Shaping a minibinder for a ParE-like toxin

A protein surface that mixes oil and charge asks two things of a binder: cover the hydrophobic side chains, and offer partners to any polar groups that lose their water in the process. The site considered here, on the ParE-like toxin of a type II ParDE toxin-antitoxin system from Anaeroplasma, is such a surface. Its helices display leucine, isoleucine and methionine among acids, amides and a lysine, with a short strand alongside.

The target sequence: MIYSYELTDLVIKDIDDTLNYISNKLCNKKAAIDLMNNIEACINNICAFPLSYSNCNYYLIKDDSIRHAVIKNYILVFKIYDNKIIFLRFKYSKQNKIL

The starting minibinder, 94 residues long: DAEAIRRFRLRADLLKRLVAAMLGLHGEITATVEFAREDGDLVAYVRFRVKGRVIDMIVTEGDDEVDVRVFDHETGELLEEFTLNLNDDDDDDN

Predicted complex (target, then binder):
């Protein structure tokens, strides 16, 4: 069974900001392309096997429906809701000030 | 094949965001996408608008690669062109 998905306005902004930073501030189009490709692969795998990912305490609450995946130095936070995956945030995993 | 279209739609969605970022265009993106099969390859014709610009993006998925061509809709100018390698991204087959 393959879940449908939804990208929230927040995760879209997180992804846009990251791709813009890599492409324009770091001037590294290849890294931006590679990251986009990794995000795509991760989303596809989450929609196929969402329960294979660990619960996430990103929001400092216990909610068995909120999980995360690691993409290089980033985490992709998502929620399982009915038959849909809701992608919530995409953040640099080591950034203390942002978490 | 619904799964193939779902995967290709996600790819097109992420590619339009990547392309907008590469072009320095920030803002809400509205888009239409049409899928076709041409010579065995899956093709997406994406037209998206961001900050008053209209961009045409053609995505062609072959066996091991995806070709992306990006045009300014109004002038026809090629703005970006690149290829994604589906199988060699992290492989060590020098």
């Amino acid at each position: 069974m393959i879940y449908s998905y939804e990208l929230t306005d927040l995760v879209i902004k997180d992804i846009d900001d990251t791709l813009n930073y890599i492409s324009n501030k770091l001037c590294n189009k290849k890294a931006a392309i590679d990251l986009m490709n990794n995000i795509e692969a991760c989303i596809n795998n989450i929609c196929a096997f969402p329960l294979s990912y660990s619960n996430c305490n990103y929001y400092l609450i216990k909610d068995d429906s909120i999980r995360h995946a690691v993409i290089k130095n980033y985490i992709l936070v998502f929620k399982i809701y009915d038959n849909k995956i809701i992608f919530l945030r995409f953040k640099y995993s080591k950034q203390n000030k942002i978490l | 094949d619904a799964e193939a279209i779902r995967r290709f739609r996600l790819r097109a969605d992420l590619l339009k965001r990547l392309v907008a970022a590469m072009l320095g265009l920030h803002g809400e993106i509205t888009a239409t996408v049409e899928f076709a099969r041409e010579d065995g390859d899956l093709v997406a014709y994406v037209r998206f608008r961001v900050k008053g610009r209209v961009i045409d993006m053609i995505v062609t998925e072959g066996d091991d690669e995806v070709d992306v061509r990006v045009f300014d809709h109004e002038t026809g100018e090629l703005l970006e062109e690149f290829t994604l390698n589906l199988n060699d991204d992290d492989d060590d087959d020098n």

All the structures and binding outcomes described here are computed, and none has been measured.

The starting binder lays its first helix across the site. Its L10, L14, L15 and L18 cover a stretch that includes target Y5, I43, M36, I33 and L19, while its A21 and M22 sit against target L19 and I33, respectively. Binder R11 and R17 form salt bridges with target E40 and D16. From the binder's fifth strand, F82 and L84 meet target I33, and E80 pairs with target K29. Every edit below is to the binder, and each variant is made from, and compared with, the best design so far.

The first variant combines R7→H with A21→G and scores far below the starting design. Histidine still rests against target N44. Glycine keeps a backbone hydrogen bond to target N24 but gives up alanine's packing against L19 and N20, and binder H26 loses its hydrogen bond to that same N20. The missing methyl group and glycine's flexibility are plausible causes, though the histidine could contribute.

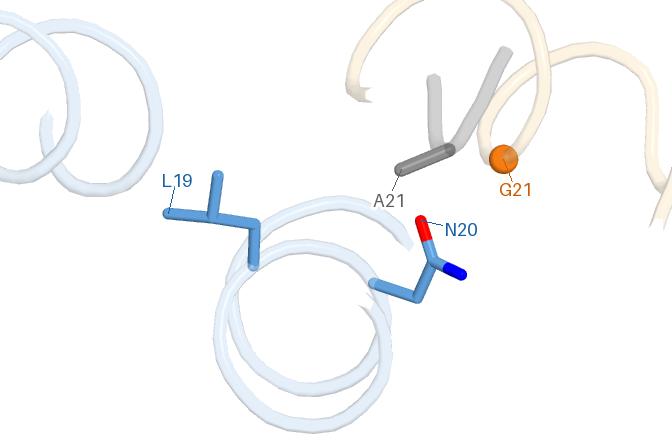
Binder edit A21→G beside target L19 and N20, with the old side chain in gray, the new in orange and target residues in blue. Dashes in these pictures mark polar contacts in a single prediction; the text follows the consensus of the predictions, so the two can differ.

Making L15→T, A21→H and E80→D together brings a large predicted loss. The original residues touch target M36, L19 and K29, respectively, but the variant cannot be placed reliably, so its contacts are unknown. Histidine may crowd the alanine's space, and aspartate may be too short for the salt bridge.

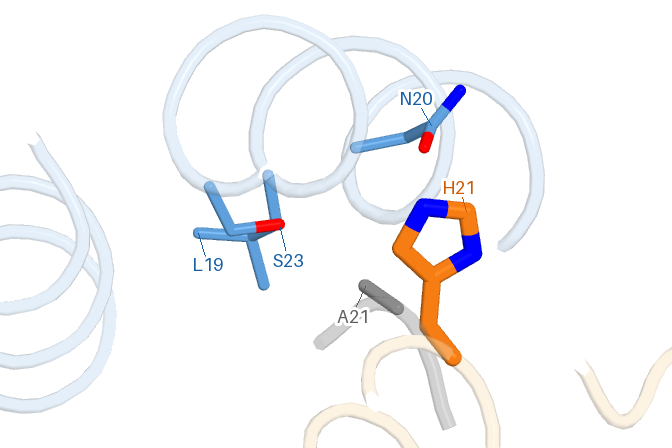
A21→H with target L19, N20 and S23.

With R11→H, R17→I and M22→N, predicted affinity decreases sharply, and no dependable complex emerges. The edits remove the arginines that pair with target E40 and D16, and put a polar amide where methionine lay against target K29 and I33. Any of these could be costly.

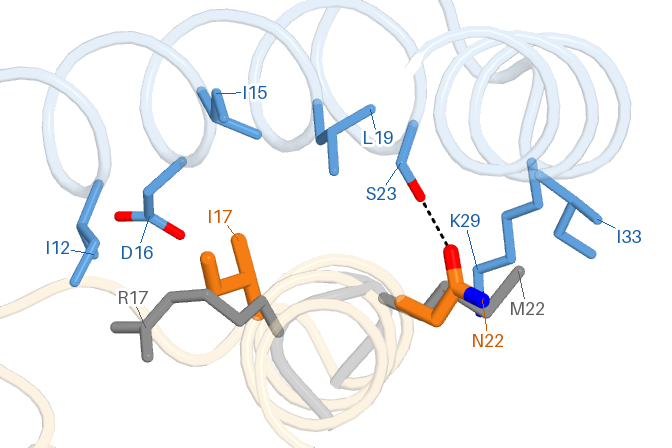
R17→I and M22→N among target residues including I12, D16, K29 and I33.

The pair R11→V and L84→A comes out far behind in the prediction, its position on the target unresolved. Valine cannot replace the salt bridge to target E40, and alanine offers much less surface than leucine to target I33 and M36.

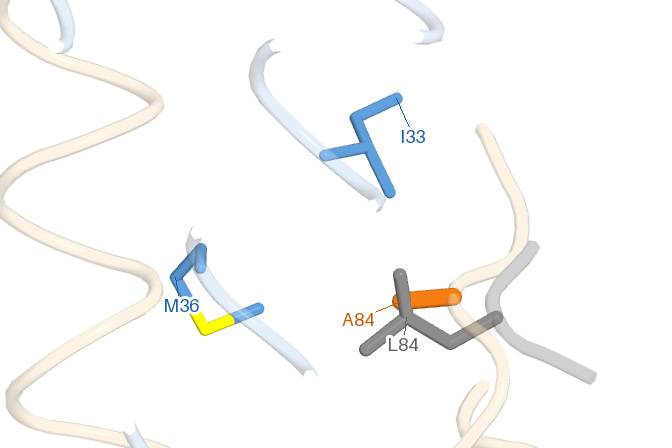
L84→A near target I33 and M36, with the variant overlaid on the earlier pose.

R6→Q together with R11→H scores above the starting design. Glutamine keeps the hydrogen bond to the backbone of target Y3 and adds packing against I2 and Y5. Histidine trades arginine's salt bridge and packing for a hydrogen bond to target E40. Elsewhere, binder D13 and the L10 backbone gain hydrogen bonds to target Y5, as does the binder's N85 backbone to target N37, while binder L14 and L15 ease away from target I39 and M36. A closer fit around the target's strand may explain the gain, although neither edit is tested alone. Both are carried forward in the best design so far.

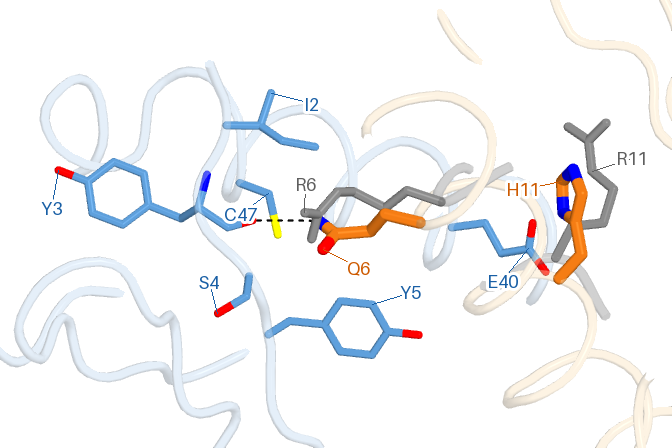
R6→Q and R11→H with target residues including I2, Y3, Y5 and E40.

Adding R17→N, D89→R and D92→E is predicted to diminish binding greatly, and leaves the binding geometry uncertain. Neither loop aspartate has a stable target contact to lose, so suspicion falls on binder R17, which lies against target I12 and pairs with D16. Asparagine has neither its reach nor its charge.

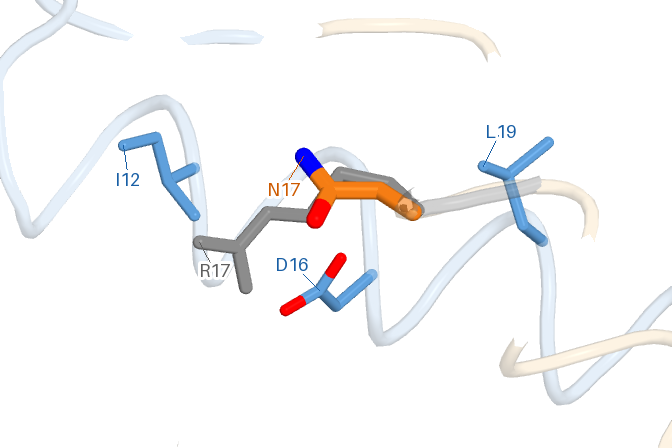
R17→N near target I12, D16 and L19, superimposed on the earlier pose.

A variant with L15→T and M22→L scores far below the best design so far. Threonine loses a marginal touch on target M36 and E40, while leucine meets target K29 and I33 as methionine did. Binder L18 and L84 lose their packing against target L19 and N37, though binder R7 and H11 gain some against target N44 and E40. These mixed shifts do not readily explain so large a drop.

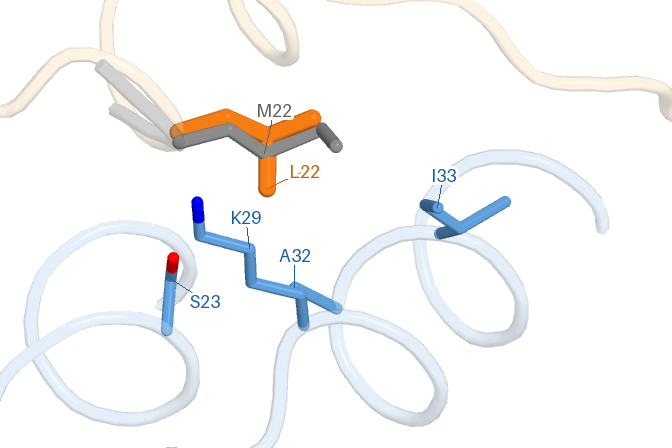
M22→L beside target S23, K29, A32 and I33.

L10→V, L15→M and A21→G give a large predicted loss, with no trustworthy arrangement of the two chains. Valine shortens a side chain that spans target Y5, E40 and I43, and glycine again removes the methyl facing target L19 and N20. Both also tend to weaken helices. The effect of methionine at the interface's edge is unclear.

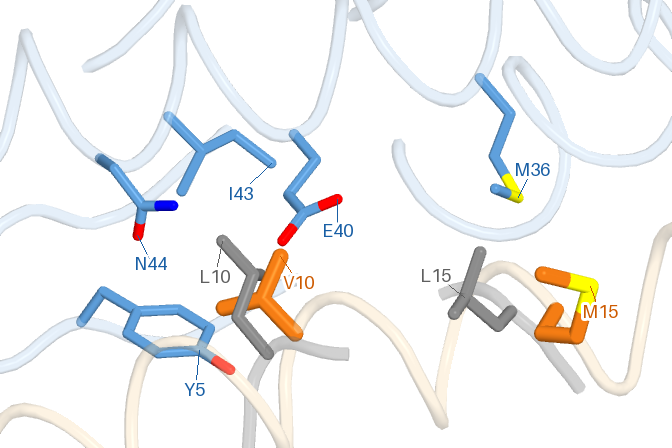
L10→V and L15→M with target Y5, M36, E40, I43 and N44.

When L15→T is paired with L84→I, predicted affinity decreases steeply. Threonine only grazes target M36. Binder L84 has been resting against target N37, whereas isoleucine merely brushes I33, M36 and N37. The hydrogen bonds from binder L10 and D13 to target Y5 disappear, along with that from binder N85 to target N37. New packing by binder R7, H11 and L14 apparently does not compensate.

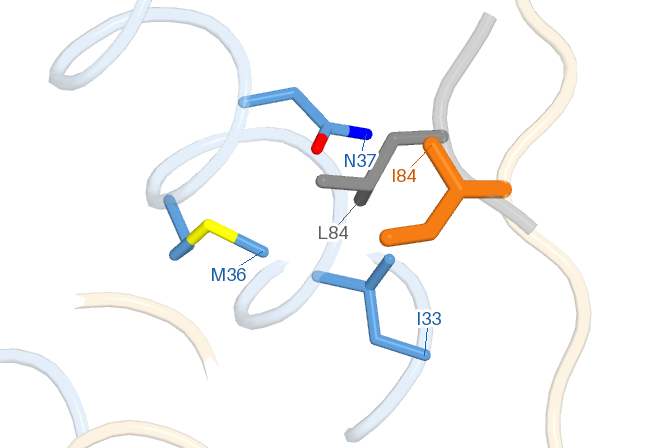
L84→I next to target I33, M36 and N37.

Next, R7→A with L14→N comes out far behind in the prediction, and the binder has no well-defined placement. Its R7 only skims target N44, but its L14 sits against target M36 and E40. Burying an amide in that central position seems the likelier problem, since it would shed water with no assured partner.

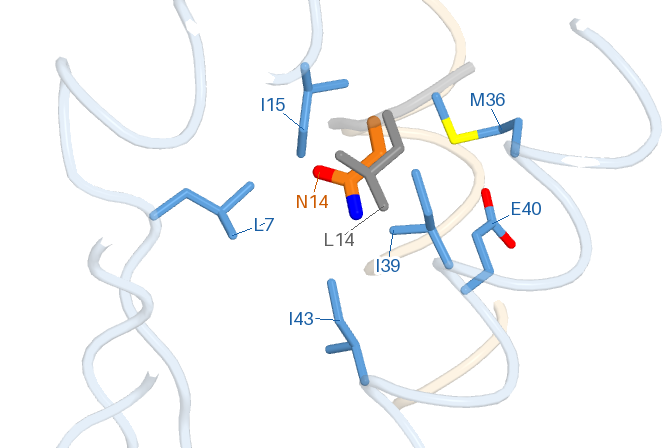
L14→N, overlaid on the earlier pose, among target residues including M36, I39 and E40.

The combination of L14→M and L18→D is predicted to diminish binding severely. No reliable new contacts can be read, but binder L18 normally nestles among target L19, A32, I33 and M36. A carboxylate there would probably cost much more than exchanging one hydrophobic residue for another at position 14.

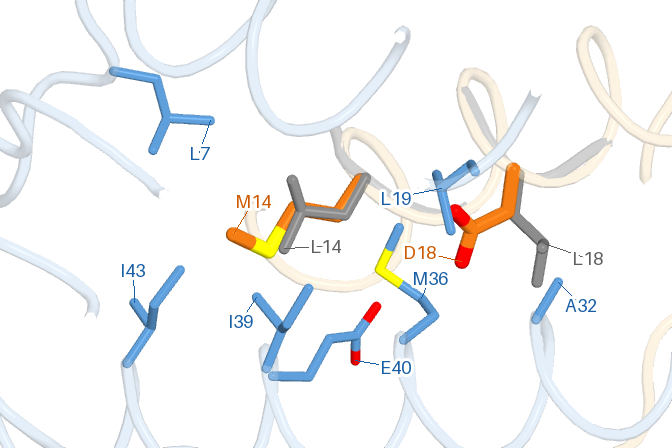
L18→D and L14→M, overlaid on the earlier pose, with target residues including L19, A32, M36 and E40.

R7→Y plus H11→N scores far below the best design so far and yields no convincing complex. Asparagine may fail to reproduce histidine's hydrogen bond to target E40, or tyrosine's ring may fit poorly beside target N44.

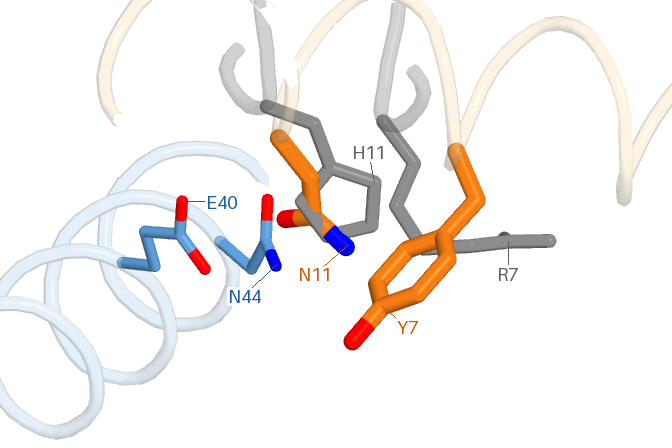
H11→N and R7→Y with target E40 and N44.

For L18→M with F82→R, the result is a large predicted loss and an uncertain binding mode. Both original residues help cover target I33. Arginine would bring charge to that hydrophobic spot, while flexible methionine may fill leucine's space less snugly.

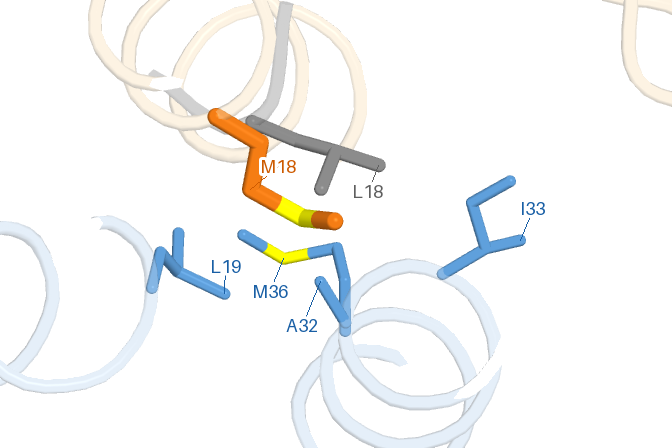
L18→M near target L19, A32, I33 and M36, superimposed on the earlier pose.

With E3→V, M22→L and D72→S, predicted affinity increases. Valine lies against target I2 as glutamate did, arguably a better match for an oily neighbor. Leucine retains the packing against target K29 and I33 and adds a backbone hydrogen bond to K29, while binder A21 gains one to target S23. Position 72 has no stable target contact before or after. This end of the helix may be better seated, but the credit cannot be divided. Leucine at 22 is at least tolerated here, which casts suspicion on L15→T in their earlier pairing. All three edits join the best design so far.

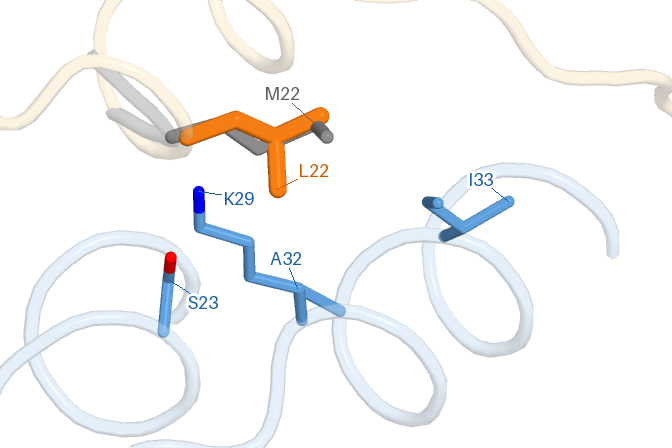
M22→L with target S23, K29, A32 and I33.

On that background, R9→K, A21→G and L84→V come out far behind in the prediction, without a settled position on the target. Binder R9 has only a glancing contact with target Y5, whereas the other edits trim side chains that meet target L19, N20 and N37. Glycine at 21 has now accompanied a large loss in each of its appearances.

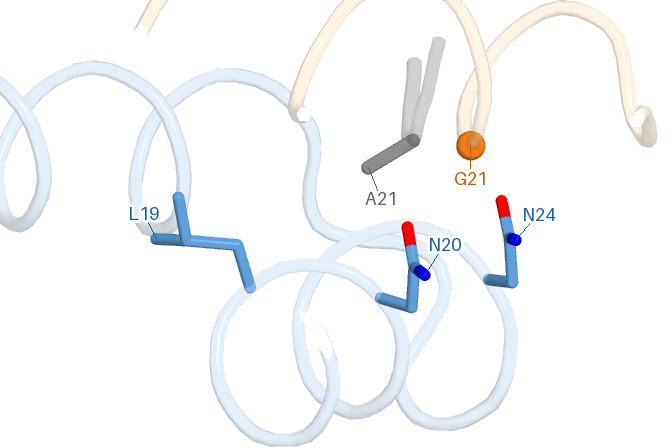
A21→G beside target L19, N20 and N24.

Introducing L10→H, D13→W and N94→K causes a large predicted loss and leaves the complex ill defined. Binder L10 and D13 both engage target Y5, so a polar ring at one and a bulky ring at the other could disrupt that region. Binder N94 has no lasting contact to give up.

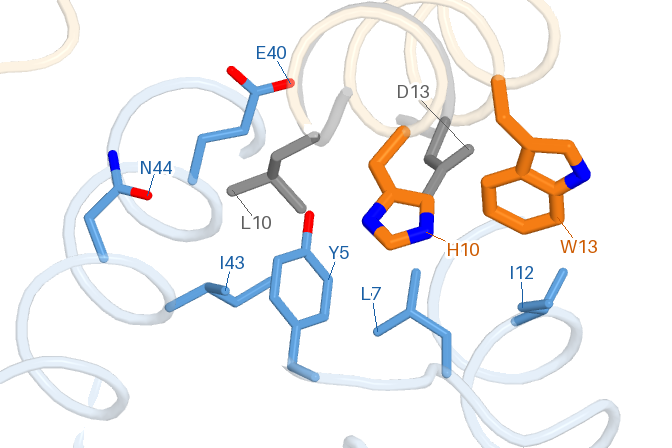
L10→H and D13→W among target residues including Y5, E40 and I43.

A variant carrying L15→T and L18→A scores far below the best design so far and cannot be positioned with confidence. Alanine would leave the target patch around L19 and M36 underfilled. Threonine replaces a leucine now touching target E40, and its branching close to the backbone may strain the helix.

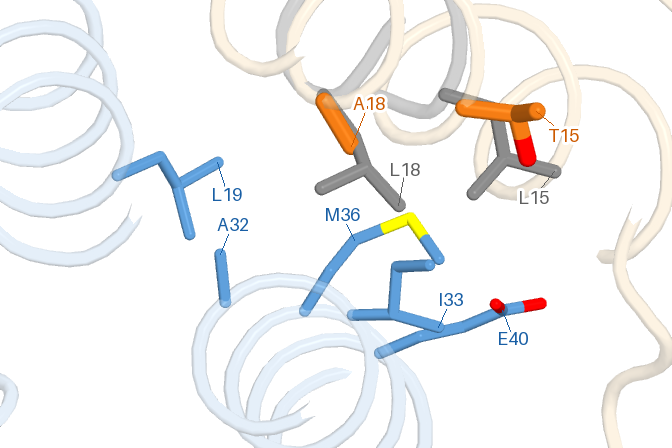
L18→A and L15→T with target L19, A32, I33, M36 and E40.

L14→F with D88→E is predicted to diminish binding greatly, and the new contacts are uncertain. Binder L14 fits against target L7, M36 and E40, where a rigid aromatic ring may be too bulky. Binder D88 only brushes target N37, N38 and A41, making its conservative replacement a weaker suspect.

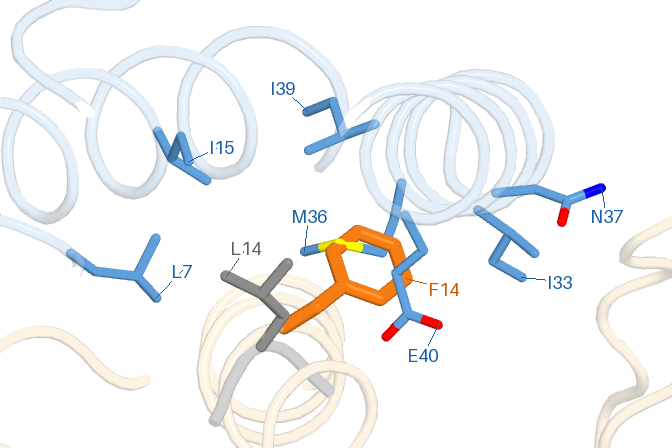
L14→F, overlaid on the earlier pose, among target residues including L7, M36 and E40.

Pairing L10→E with N94→Y makes predicted affinity decrease sharply, with no reliable placement. Glutamate would replace leucine's hydrophobic cover over target Y5 and I43 and put a negative charge beside target E40. That looks more damaging than changing the binder's terminal residue, which had no persistent contact.

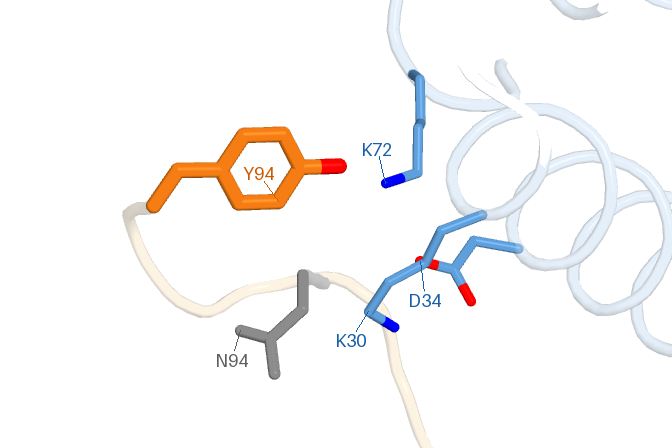
N94→Y near target K30, D34 and K72, superimposed on the earlier pose.

The best design overall carries E3→V, R6→Q, R11→H, M22→L and D72→S. It comes out ahead of the start in the prediction, with a confidently modeled interface.

Its sequence: DAVAIQRFRLHADLLKRLVAALLGLHGEITATVEFAREDGDLVAYVRFRVKGRVIDMIVTEGDDEVDVRVFSHETGELLEEFTLNLNDDDDDDN

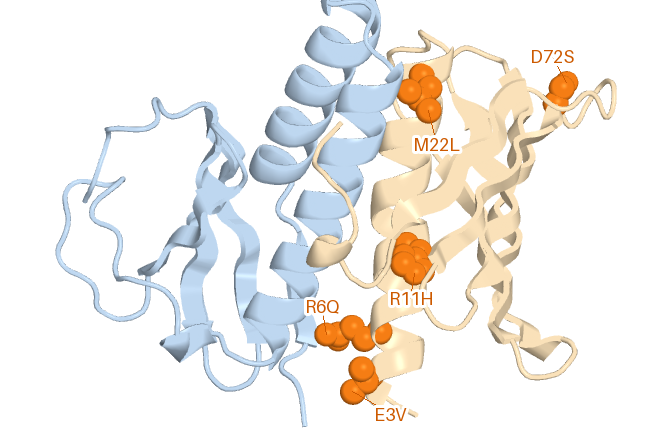
The whole final complex, with the target in pale blue, the binder in pale orange and side chains that differ from the start as orange spheres.

What the predictions favor is a binder helix with a closely fitted aliphatic face. Because every variant changes several residues, the preferences at individual positions remain inferences. Leucines at binder positions 10, 14 and 18 carry the center, covering the target from Y5 and I43 through M36 to L19. A small alanine at 21 suits the close approach to target L19 and N20, and leucine at 22 joins binder F82 over target I33. Binder L15 and L84 support the edge, against target E40 and N37.

Around that core, the favored design matches polar groups to partners. Binder R17 pairs with target D16 and binder E80 with target K29, while binder H11 and H26 hydrogen-bond to target E40 and N20. Near the target's N terminus, binder V3 covers I2, Q6 bonds to the backbone of Y3, and D13 bonds to Y5. A salt bridge is not obligatory at every acid, since histidine serves opposite target E40.

The predictions argue against polar or charged replacements for the central leucines, and against shrinking or enlarging them. They also disfavor variants with glycine or histidine at binder position 21, threonine at 15, arginine at 82, smaller or differently branched residues at 84, or no arginine at 17. On this target, the modeled preference is for hydrophobic side chains of the proper size and shape, held on a steady helix and bordered by polar groups that can reach their partners.